# Editing a minibinder against a Bacteroidota acylphosphatase

The target is an acylphosphatase from Bacteroidota: MEHINITISGRVQGVWFRKYTQTQAIKLGIKGFVKNLPDGSVYAEAEAEQPILDRFIAWCYVGSPLSSVKEVKWEQGDVQHFSAFEIR

Starting minibinder: SRAERRLRIFEVAEELMLERVREEAERRGVDGEPLLEEFRRLAEEYRRRLRDDPRAFMQELMRDYKKAIEELEER

The two are predicted to dock like this:
Amino acid sequence: MEHINITISGRVQGVWFRKYTQTQAIKLGIKGFVKNLPDGSVYAEAEAEQPILDRFIAWCYVGSPLSSVKEVKWEQGDVQHFSAFEIR
Amino acid sequence: SRAERRLRIFEVAEELMLERVREEAERRGVDGEPLLEEFRRLAEEYRRRLRDDPRAFMQELMRDYKKAIEELEER
Repeated sequence: MEHINITISGRVQGVWFRKYTQTQAIKLGIKGFVKNLPDGSVYAEAEAEQPILDRFIAWCYVGSPLSSVKEVKWEQGDVQHFSAFEIR
Repeated sequence: SRAERRLRIFEVAEELMLERVREEAERRGVDGEPLLEEFRRLAEEYRRRLRDDPRAFMQELMRDYKKAIEELEER
């Protein structure tokens, strides 16, 4: 079990990014959340086994169909034991 | 290592980009195979050219992915 914090930059708000992220997370069995930040980026926290999280990080470089991802930054954090993957 | 993990993530991202191009071509009723072949060729070139700079590799890959999607929108 691993926890990651992810910040996605680019044209990533107003393009259904959070909904597509939630769909991907549920498909992969990932718990956590995704939210829009005031600076225009999308922020997520995700918990799963490392191979699953690596696929999720990879997806963030692709993003929702209408998005244009410029940068993905991620780092490990402490496990919080999320029970679902929420849009916040 | 952290660098090795990053390279594995980028390889998966390349796969997902190919899948997205294929899906978008299908949704639009366009034959996507020429774009997929070009994308794979460019990815192989970037992998050779940017072997020691995985961030630059990823930036080039992301740019060509968006160009492929934009070309589908024009068809």

All structures and binding outcomes described here come from computation, not from experiment.

## The helical face of the target

The first mutant changes binder Ile9 to Leu, Arg20 to Ala, Tyr65 to Leu and Lys66 to Tyr. It is a far poorer predicted binder than the starting design, which remains the current lead. Binder Ile9 originally nestles among target Asp54, Ile57, Ala58 and Trp74. Leucine branches differently and may fit less well, but the mutant has no reliable placement on the target, and no single edit can be blamed.

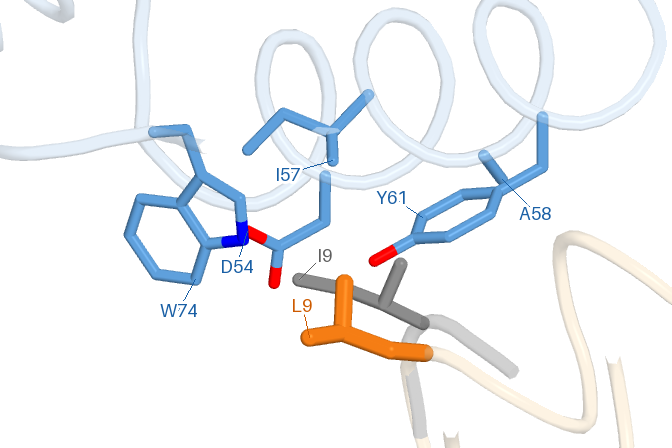
Binder Ile9 to Leu, overlaid on the earlier pose near target Ile57, Ala58 and Trp74, with the old side chain gray, the new one orange and target residues blue. Dashes in these pictures mark polar contacts in a single prediction; only those that persist from model to model count as bonds in the text.

Changing binder Val12 to Met, Met17 to Tyr, Arg20 to Ile and Met62 to Leu is predicted to be very harmful. Binder Met62 spans target Tyr61, Val69 and Lys70, whereas leucine reaches only Tyr61. Binder Ile20 loses arginine's hydrogen bond to the target Gly63 backbone, and binder Met58 and Lys66 also lose contacts. The damage may be cumulative.

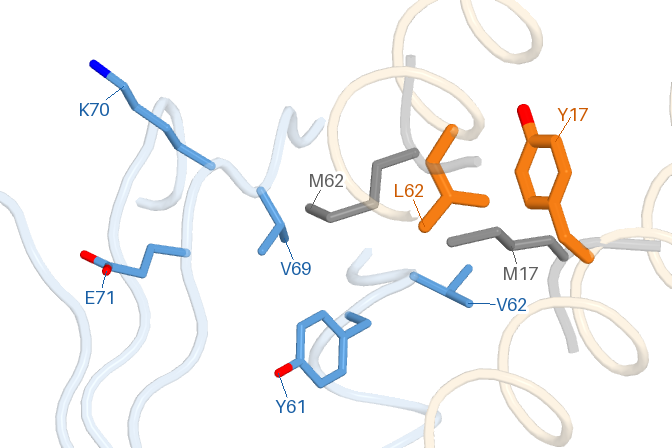
Binder Met62 to Leu and Met17 to Tyr, beside target Tyr61, Val62, Val69 and Lys70.

Next come binder Arg5 to Glu, Met58 to Ile, Met62 to Phe and Lys66 to Asp. The result is a much poorer predicted binder, with no dependable bound arrangement. In the current lead, Arg5 forms salt bridges with target Glu2 and Asp54. Glutamate would face these acids with a like charge, so repulsion is a plausible contributor.

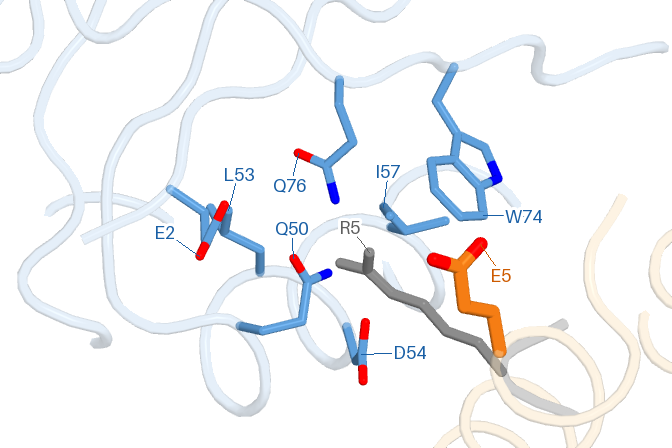
Binder Arg5 to Glu, near target Glu2, Gln50, Asp54 and Trp74.

## The target's Pro65 loop and adjoining strand

On its own, binder Glu73 to Gln is predicted to be harmless but brings no gain, so it is not kept. The glutamate has no stable partner, and glutamine only grazes target Pro65 and Leu66. Binder Val12 also loses contact with target Arg55, at no apparent net cost.

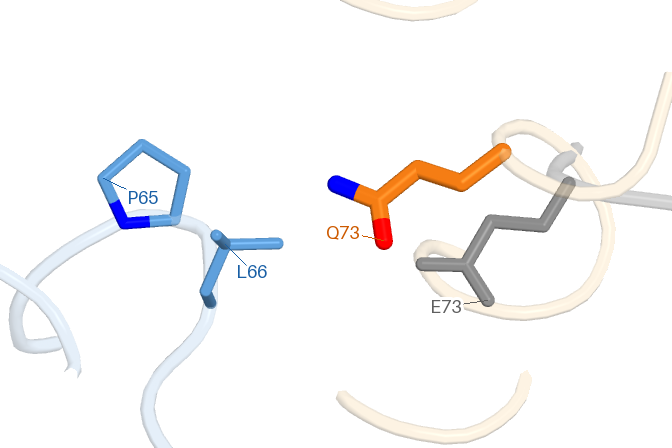
Binder Glu73 to Gln, beside target Pro65 and Leu66.

The next mutant combines binder Val12 to Ile, Gln59 to Arg, Lys66 to Gln and Glu73 to Gln. It is a better predicted binder and becomes the current lead, carrying all four edits forward. Where binder Lys66 simply rested on target Ser68, glutamine adds hydrogen bonds to that serine and the target Val69 backbone. Binder Gln73 bonds to the target Pro65 backbone, while target Asp54 gains packing from binder Ile12 and a salt bridge from binder Arg8. Binder position 59 gives up its bond to the target Lys70 backbone. Amides both donate and accept hydrogen bonds, which may suit this exposed stretch of backbone, but the credit belongs to the set.

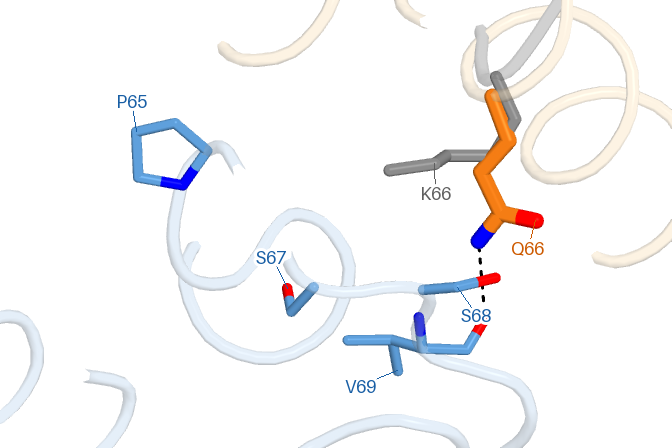
Binder Lys66 to Gln, with target Pro65, Ser67, Ser68 and Val69.

## The surface around target Ala58 and Tyr61

Binder Arg8 to Gln, Ile9 to Tyr, Ile12 to Tyr and Gln73 to Phe are together predicted to be very harmful. The mutant's position on the target is uncertain, so only the old contacts offer clues. Both isoleucines lie against target Asp54 and Ala58, where bulky rings may not fit. Glutamine also lacks the charge behind binder Arg8's salt bridge.

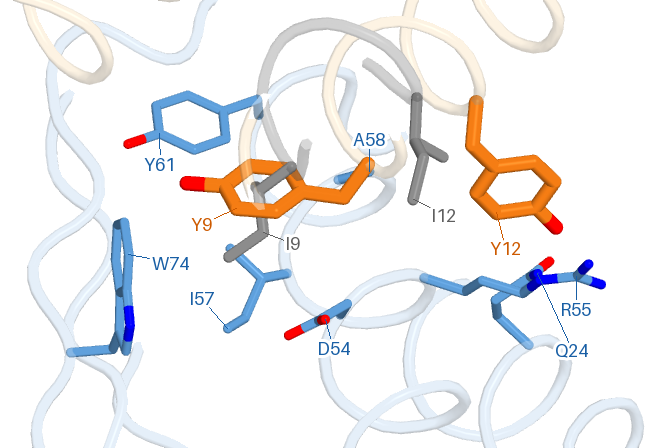
Binder Ile9 to Tyr and Ile12 to Tyr, near target Asp54, Arg55, Ala58 and Trp74.

With binder Phe10 to Leu, Ala13 to Lys, Arg20 to Thr and Ile69 to Lys, the design is a far poorer predicted binder. Binder Lys69 gains hydrogen bonds to the backbone of target Pro65 and Ser67. However, binder positions 9 and 10 lose target Tyr61, Arg2 loses target Trp74, and Thr20 only brushes target Val62. Binder Lys13 brings a long, charged chain against target Ala58 and Tyr61, which may be costly. New hydrogen bonds do not guarantee a net gain.

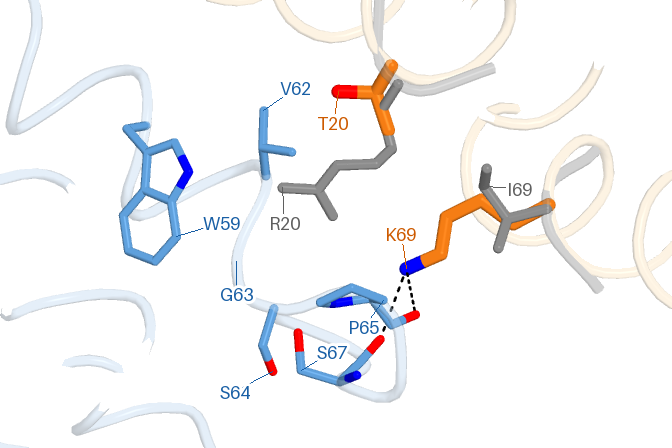
Binder Arg20 to Thr and Ile69 to Lys, around target Val62, Gly63, Pro65 and Ser67.

Another mutant takes binder Ile9 to Val, Ala13 to Val, Met58 to Arg and Ile69 to Val, a set predicted to be strongly harmful. The shorter binder Val9 no longer reaches target Tyr61 or Trp74, and binder Arg2 and Met62 lose contacts too. Binder Val13 adds bulk beside target Ala58, and binder Arg58 replaces a nonpolar neighbour of target Tyr61 with a charged one. Together these probably disturb a close hydrophobic fit.

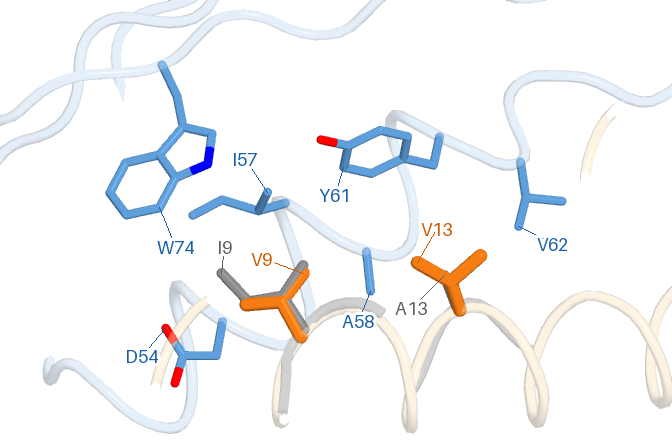
Binder Ile9 to Val and Ala13 to Val, facing target Ile57, Ala58, Tyr61 and Trp74.

The single edit of binder Phe57 to Ala is predicted to be helpful, and this mutant becomes the current lead. Neither side chain holds a contact with the target, so the effect appears indirect. Binder Leu16 gains target Val62, binder Met17 gains target Tyr61, and binder Arg55 forms a salt bridge with target Glu71. Meanwhile binder Arg2 and Phe10 let go of target Trp74 and Tyr61, respectively. Removing the ring may let the binder's helices settle differently.

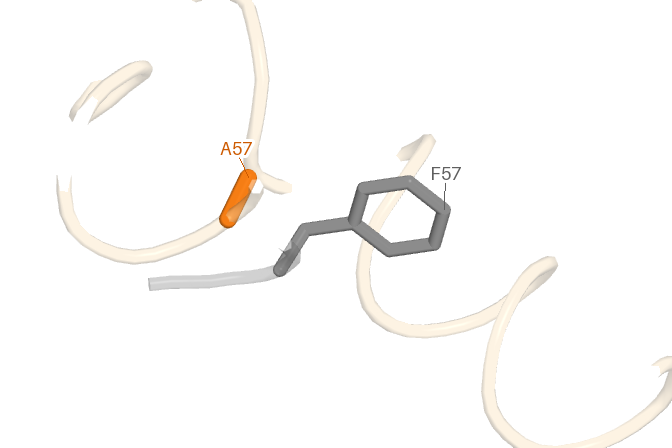
Binder Phe57 to Ala, with no target residue near enough to be drawn.

## The acidic patch and the central contacts

Editing binder Arg5 to Lys, Arg20 to Lys, Arg55 to Thr and Met62 to Leu gives a poorer predicted binder. Binder Lys5 stays positive, yet trades the salt bridges to target Glu2 and Asp54 for a hydrogen bond to target Gln76. Arginine's broad guanidinium group may be better at spanning the acids. Binder Thr55 also loses the bridge to target Glu71, and packing thins around target Tyr61 and Val62, so the cause may be shared.

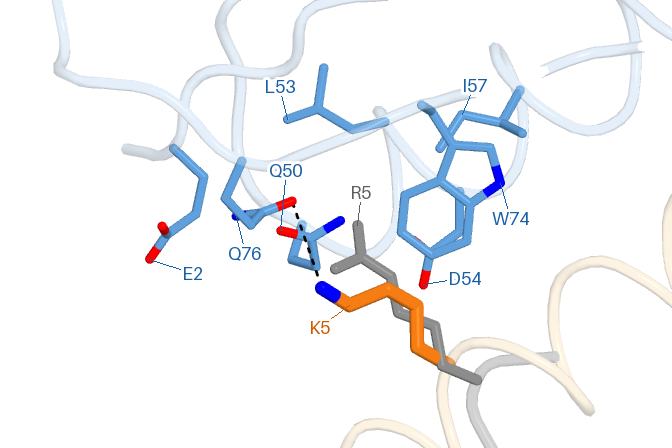
Binder Arg5 to Lys, among target Glu2, Asp54, Trp74 and Gln76.

Shortening binder Gln66 to Asn is predicted to be neutral, and the current lead keeps glutamine. Asparagine makes the same hydrogen bonds to target Ser68 and the Val69 backbone. The amide seems to matter more than the exact length of the side chain.

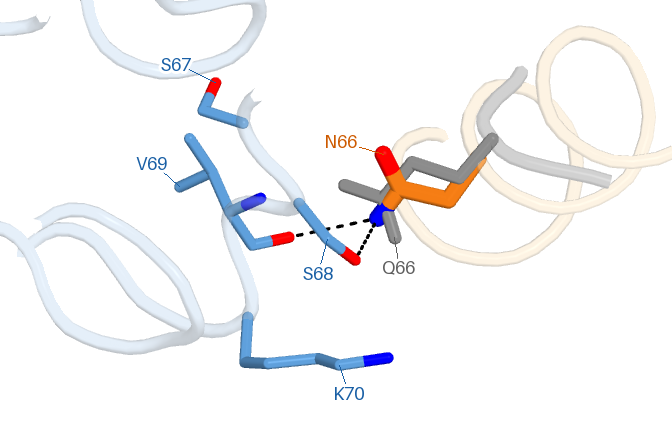
Binder Gln66 to Asn, alongside target Ser68 and Val69.

Binder Met17 to Trp, alone, makes a far poorer predicted binder. Tryptophan still lies against target Tyr61 and Val62, but binder Tyr65 loses its contact with that valine. A rigid double ring may crowd a space that flexible methionine shares easily, though the contacts hardly explain so large an effect.

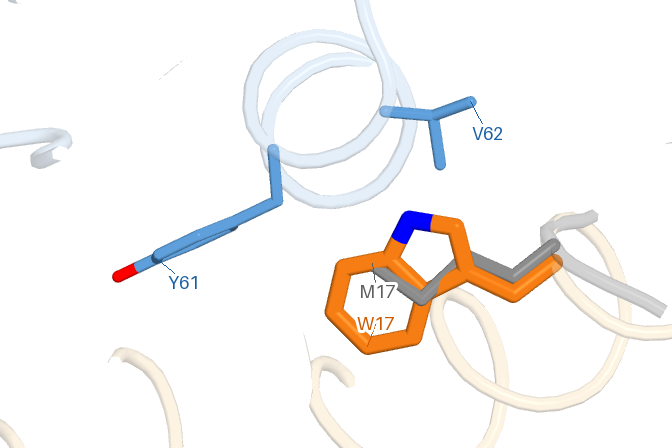
Binder Met17 to Trp, next to target Tyr61 and Val62.

The combination of binder Arg5 to Gly, Arg55 to Gly, Gln66 to Val and Glu70 to Leu is predicted to be harmful. The glycines give up the arginines' salt bridges to target Glu2, Asp54 and Glu71, and may also loosen their helices. Valine cannot reproduce the amide's bonds to target Ser68 and Val69. Binder Arg6 picks up target Trp74, apparently too little compensation, and binder position 70 stays out of the interface.

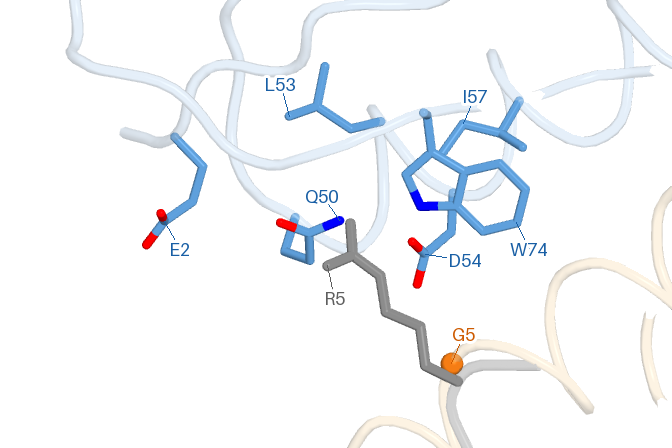
Binder Arg5 to Gly, near target Glu2, Gln50, Asp54 and Trp74.

## The rim of the interface

Binder Gln73 to Met is predicted to make little difference and is not adopted. In the current lead, Gln73 no longer holds its earlier bond to target Pro65, and methionine merely skims target Leu66. There seems to be little to lose or gain here.

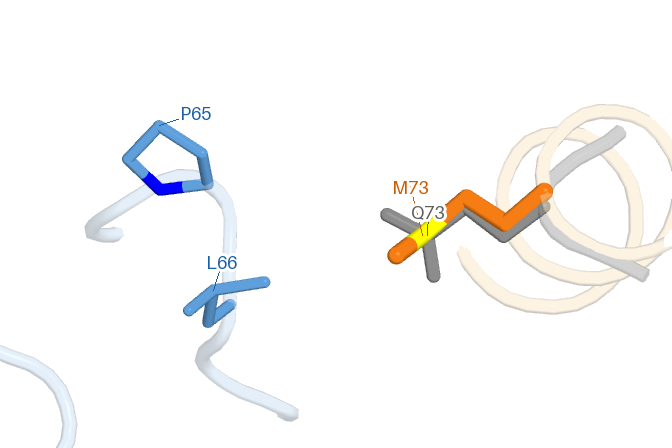
Binder Gln73 to Met, beside target Pro65 and Leu66.

Changing only binder Arg20 to Thr is predicted to be harmless, and the current lead stands. Arginine lies across target Val62 and Pro65 and bonds to the Gly63 backbone, while threonine just reaches Val62. Those contacts therefore look dispensable. The large loss in the earlier mutant containing Thr20 probably arose from its other edits or their combination.

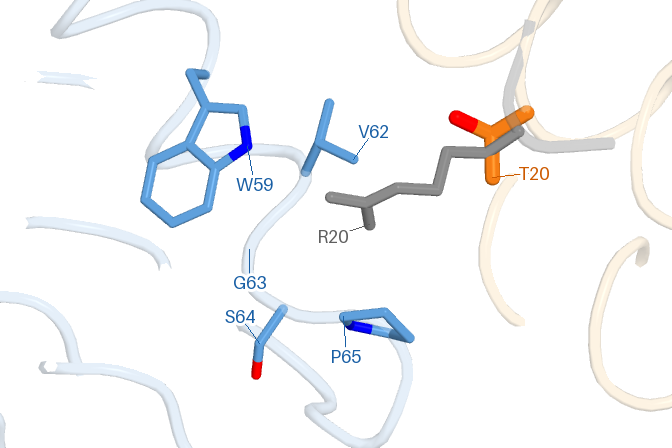
Binder Arg20 to Thr, with target Val62, Gly63 and Pro65.

A mutant with binder Ile12 to Asp, Glu15 to Val, Leu16 to Ile and Gln66 to Tyr is a poorer predicted binder. Binder Asp12 loses most of the packing against target Arg55 and Ala58, and Val15 cannot keep glutamate's salt bridge to that arginine. Binder Arg5 and Met17 lose target Glu2 and Tyr61, respectively. Binder Ile16 keeps its partners, and Tyr66 bonds to the backbone of target Val62 and Val69, though no longer to Ser68. Binder positions 12 and 15 are thus reasonable suspects.

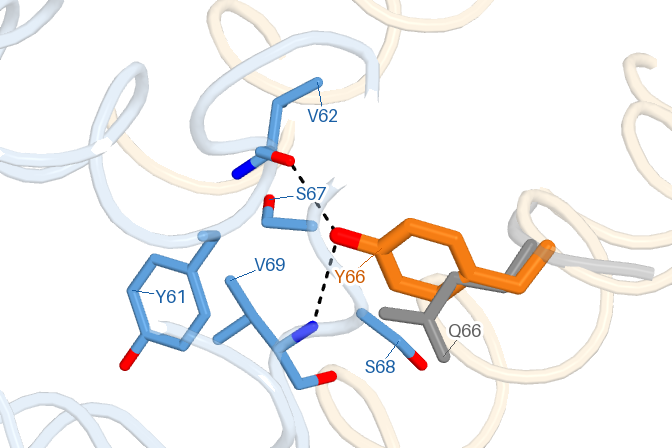
Binder Gln66 to Tyr, near target Val62, Ser68 and Val69.

Reversing a charge with binder Arg20 to Glu yields about as good a predicted binder, and the edit is not kept. Like threonine, glutamate has only a glancing contact with target Val62, while binder Ile12 gains target Asp54. A positive charge appears unnecessary at this position.

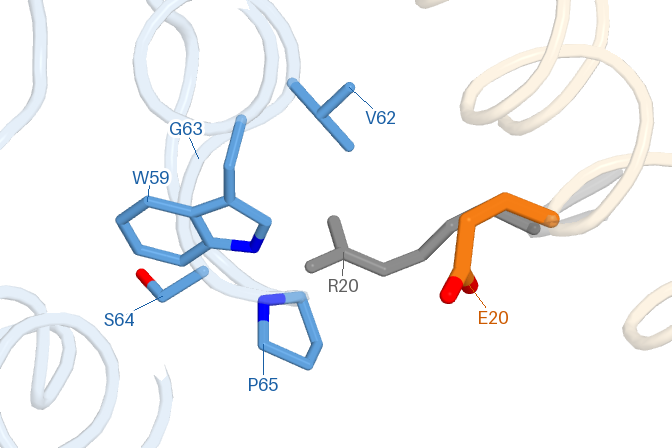
Binder Arg20 to Glu, beside target Trp59, Val62, Gly63 and Pro65.

## The interface as a whole

The best design carries binder Val12 to Ile, Phe57 to Ala, Gln59 to Arg, Lys66 to Gln and Glu73 to Gln. It is a far better predicted binder than the starting design, with a confidently modelled interface.

Its sequence is: SRAERRLRIFEIAEELMLERVREEAERRGVDGEPLLEEFRRLAEEYRRRLRDDPRAAMRELMRDYQKAIEELQER

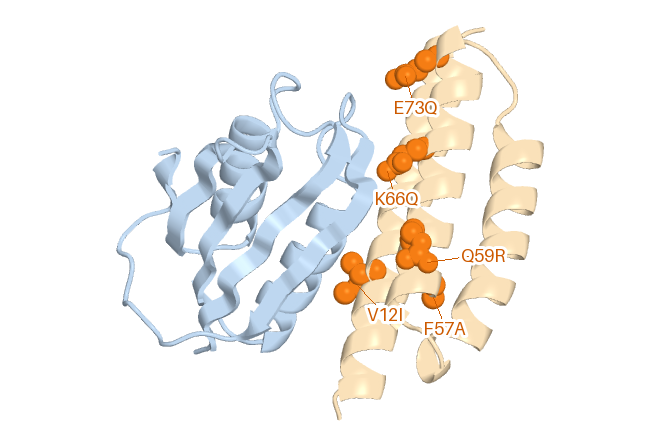
The final complex, with the target pale blue, the binder pale orange and side chains that differ from the start as orange spheres.

The predictions favor a closely fitted nonpolar centre. Binder Ile9, Ile12 and the small Ala13 surround target Ala58, with Ile9 also reaching target Tyr61 and Trp74. Binder Leu16, Met17, Met58, Met62 and Tyr65 cover the patch formed by target Tyr61 and Val62. Away from direct contact, alanine is preferred to phenylalanine at binder position 57.

Around that centre, the favored designs pair opposite charges: binder Arg5 with target Glu2 and Asp54, binder Arg8 with target Asp54, binder Glu15 with target Arg55, and binder Arg55 with target Glu71. Either glutamine or asparagine at binder position 66 supplies an amide for target Ser68 and the Val69 backbone. Binder positions 20 and 73 tolerate the single edits tried.

The clearest thing to avoid is tryptophan at binder position 17. With less certainty, because the edits came in groups, the predictions also disfavor replacing binder Arg5, reshaping Ile9, enlarging Ala13, or placing a ring or an acid at position 12.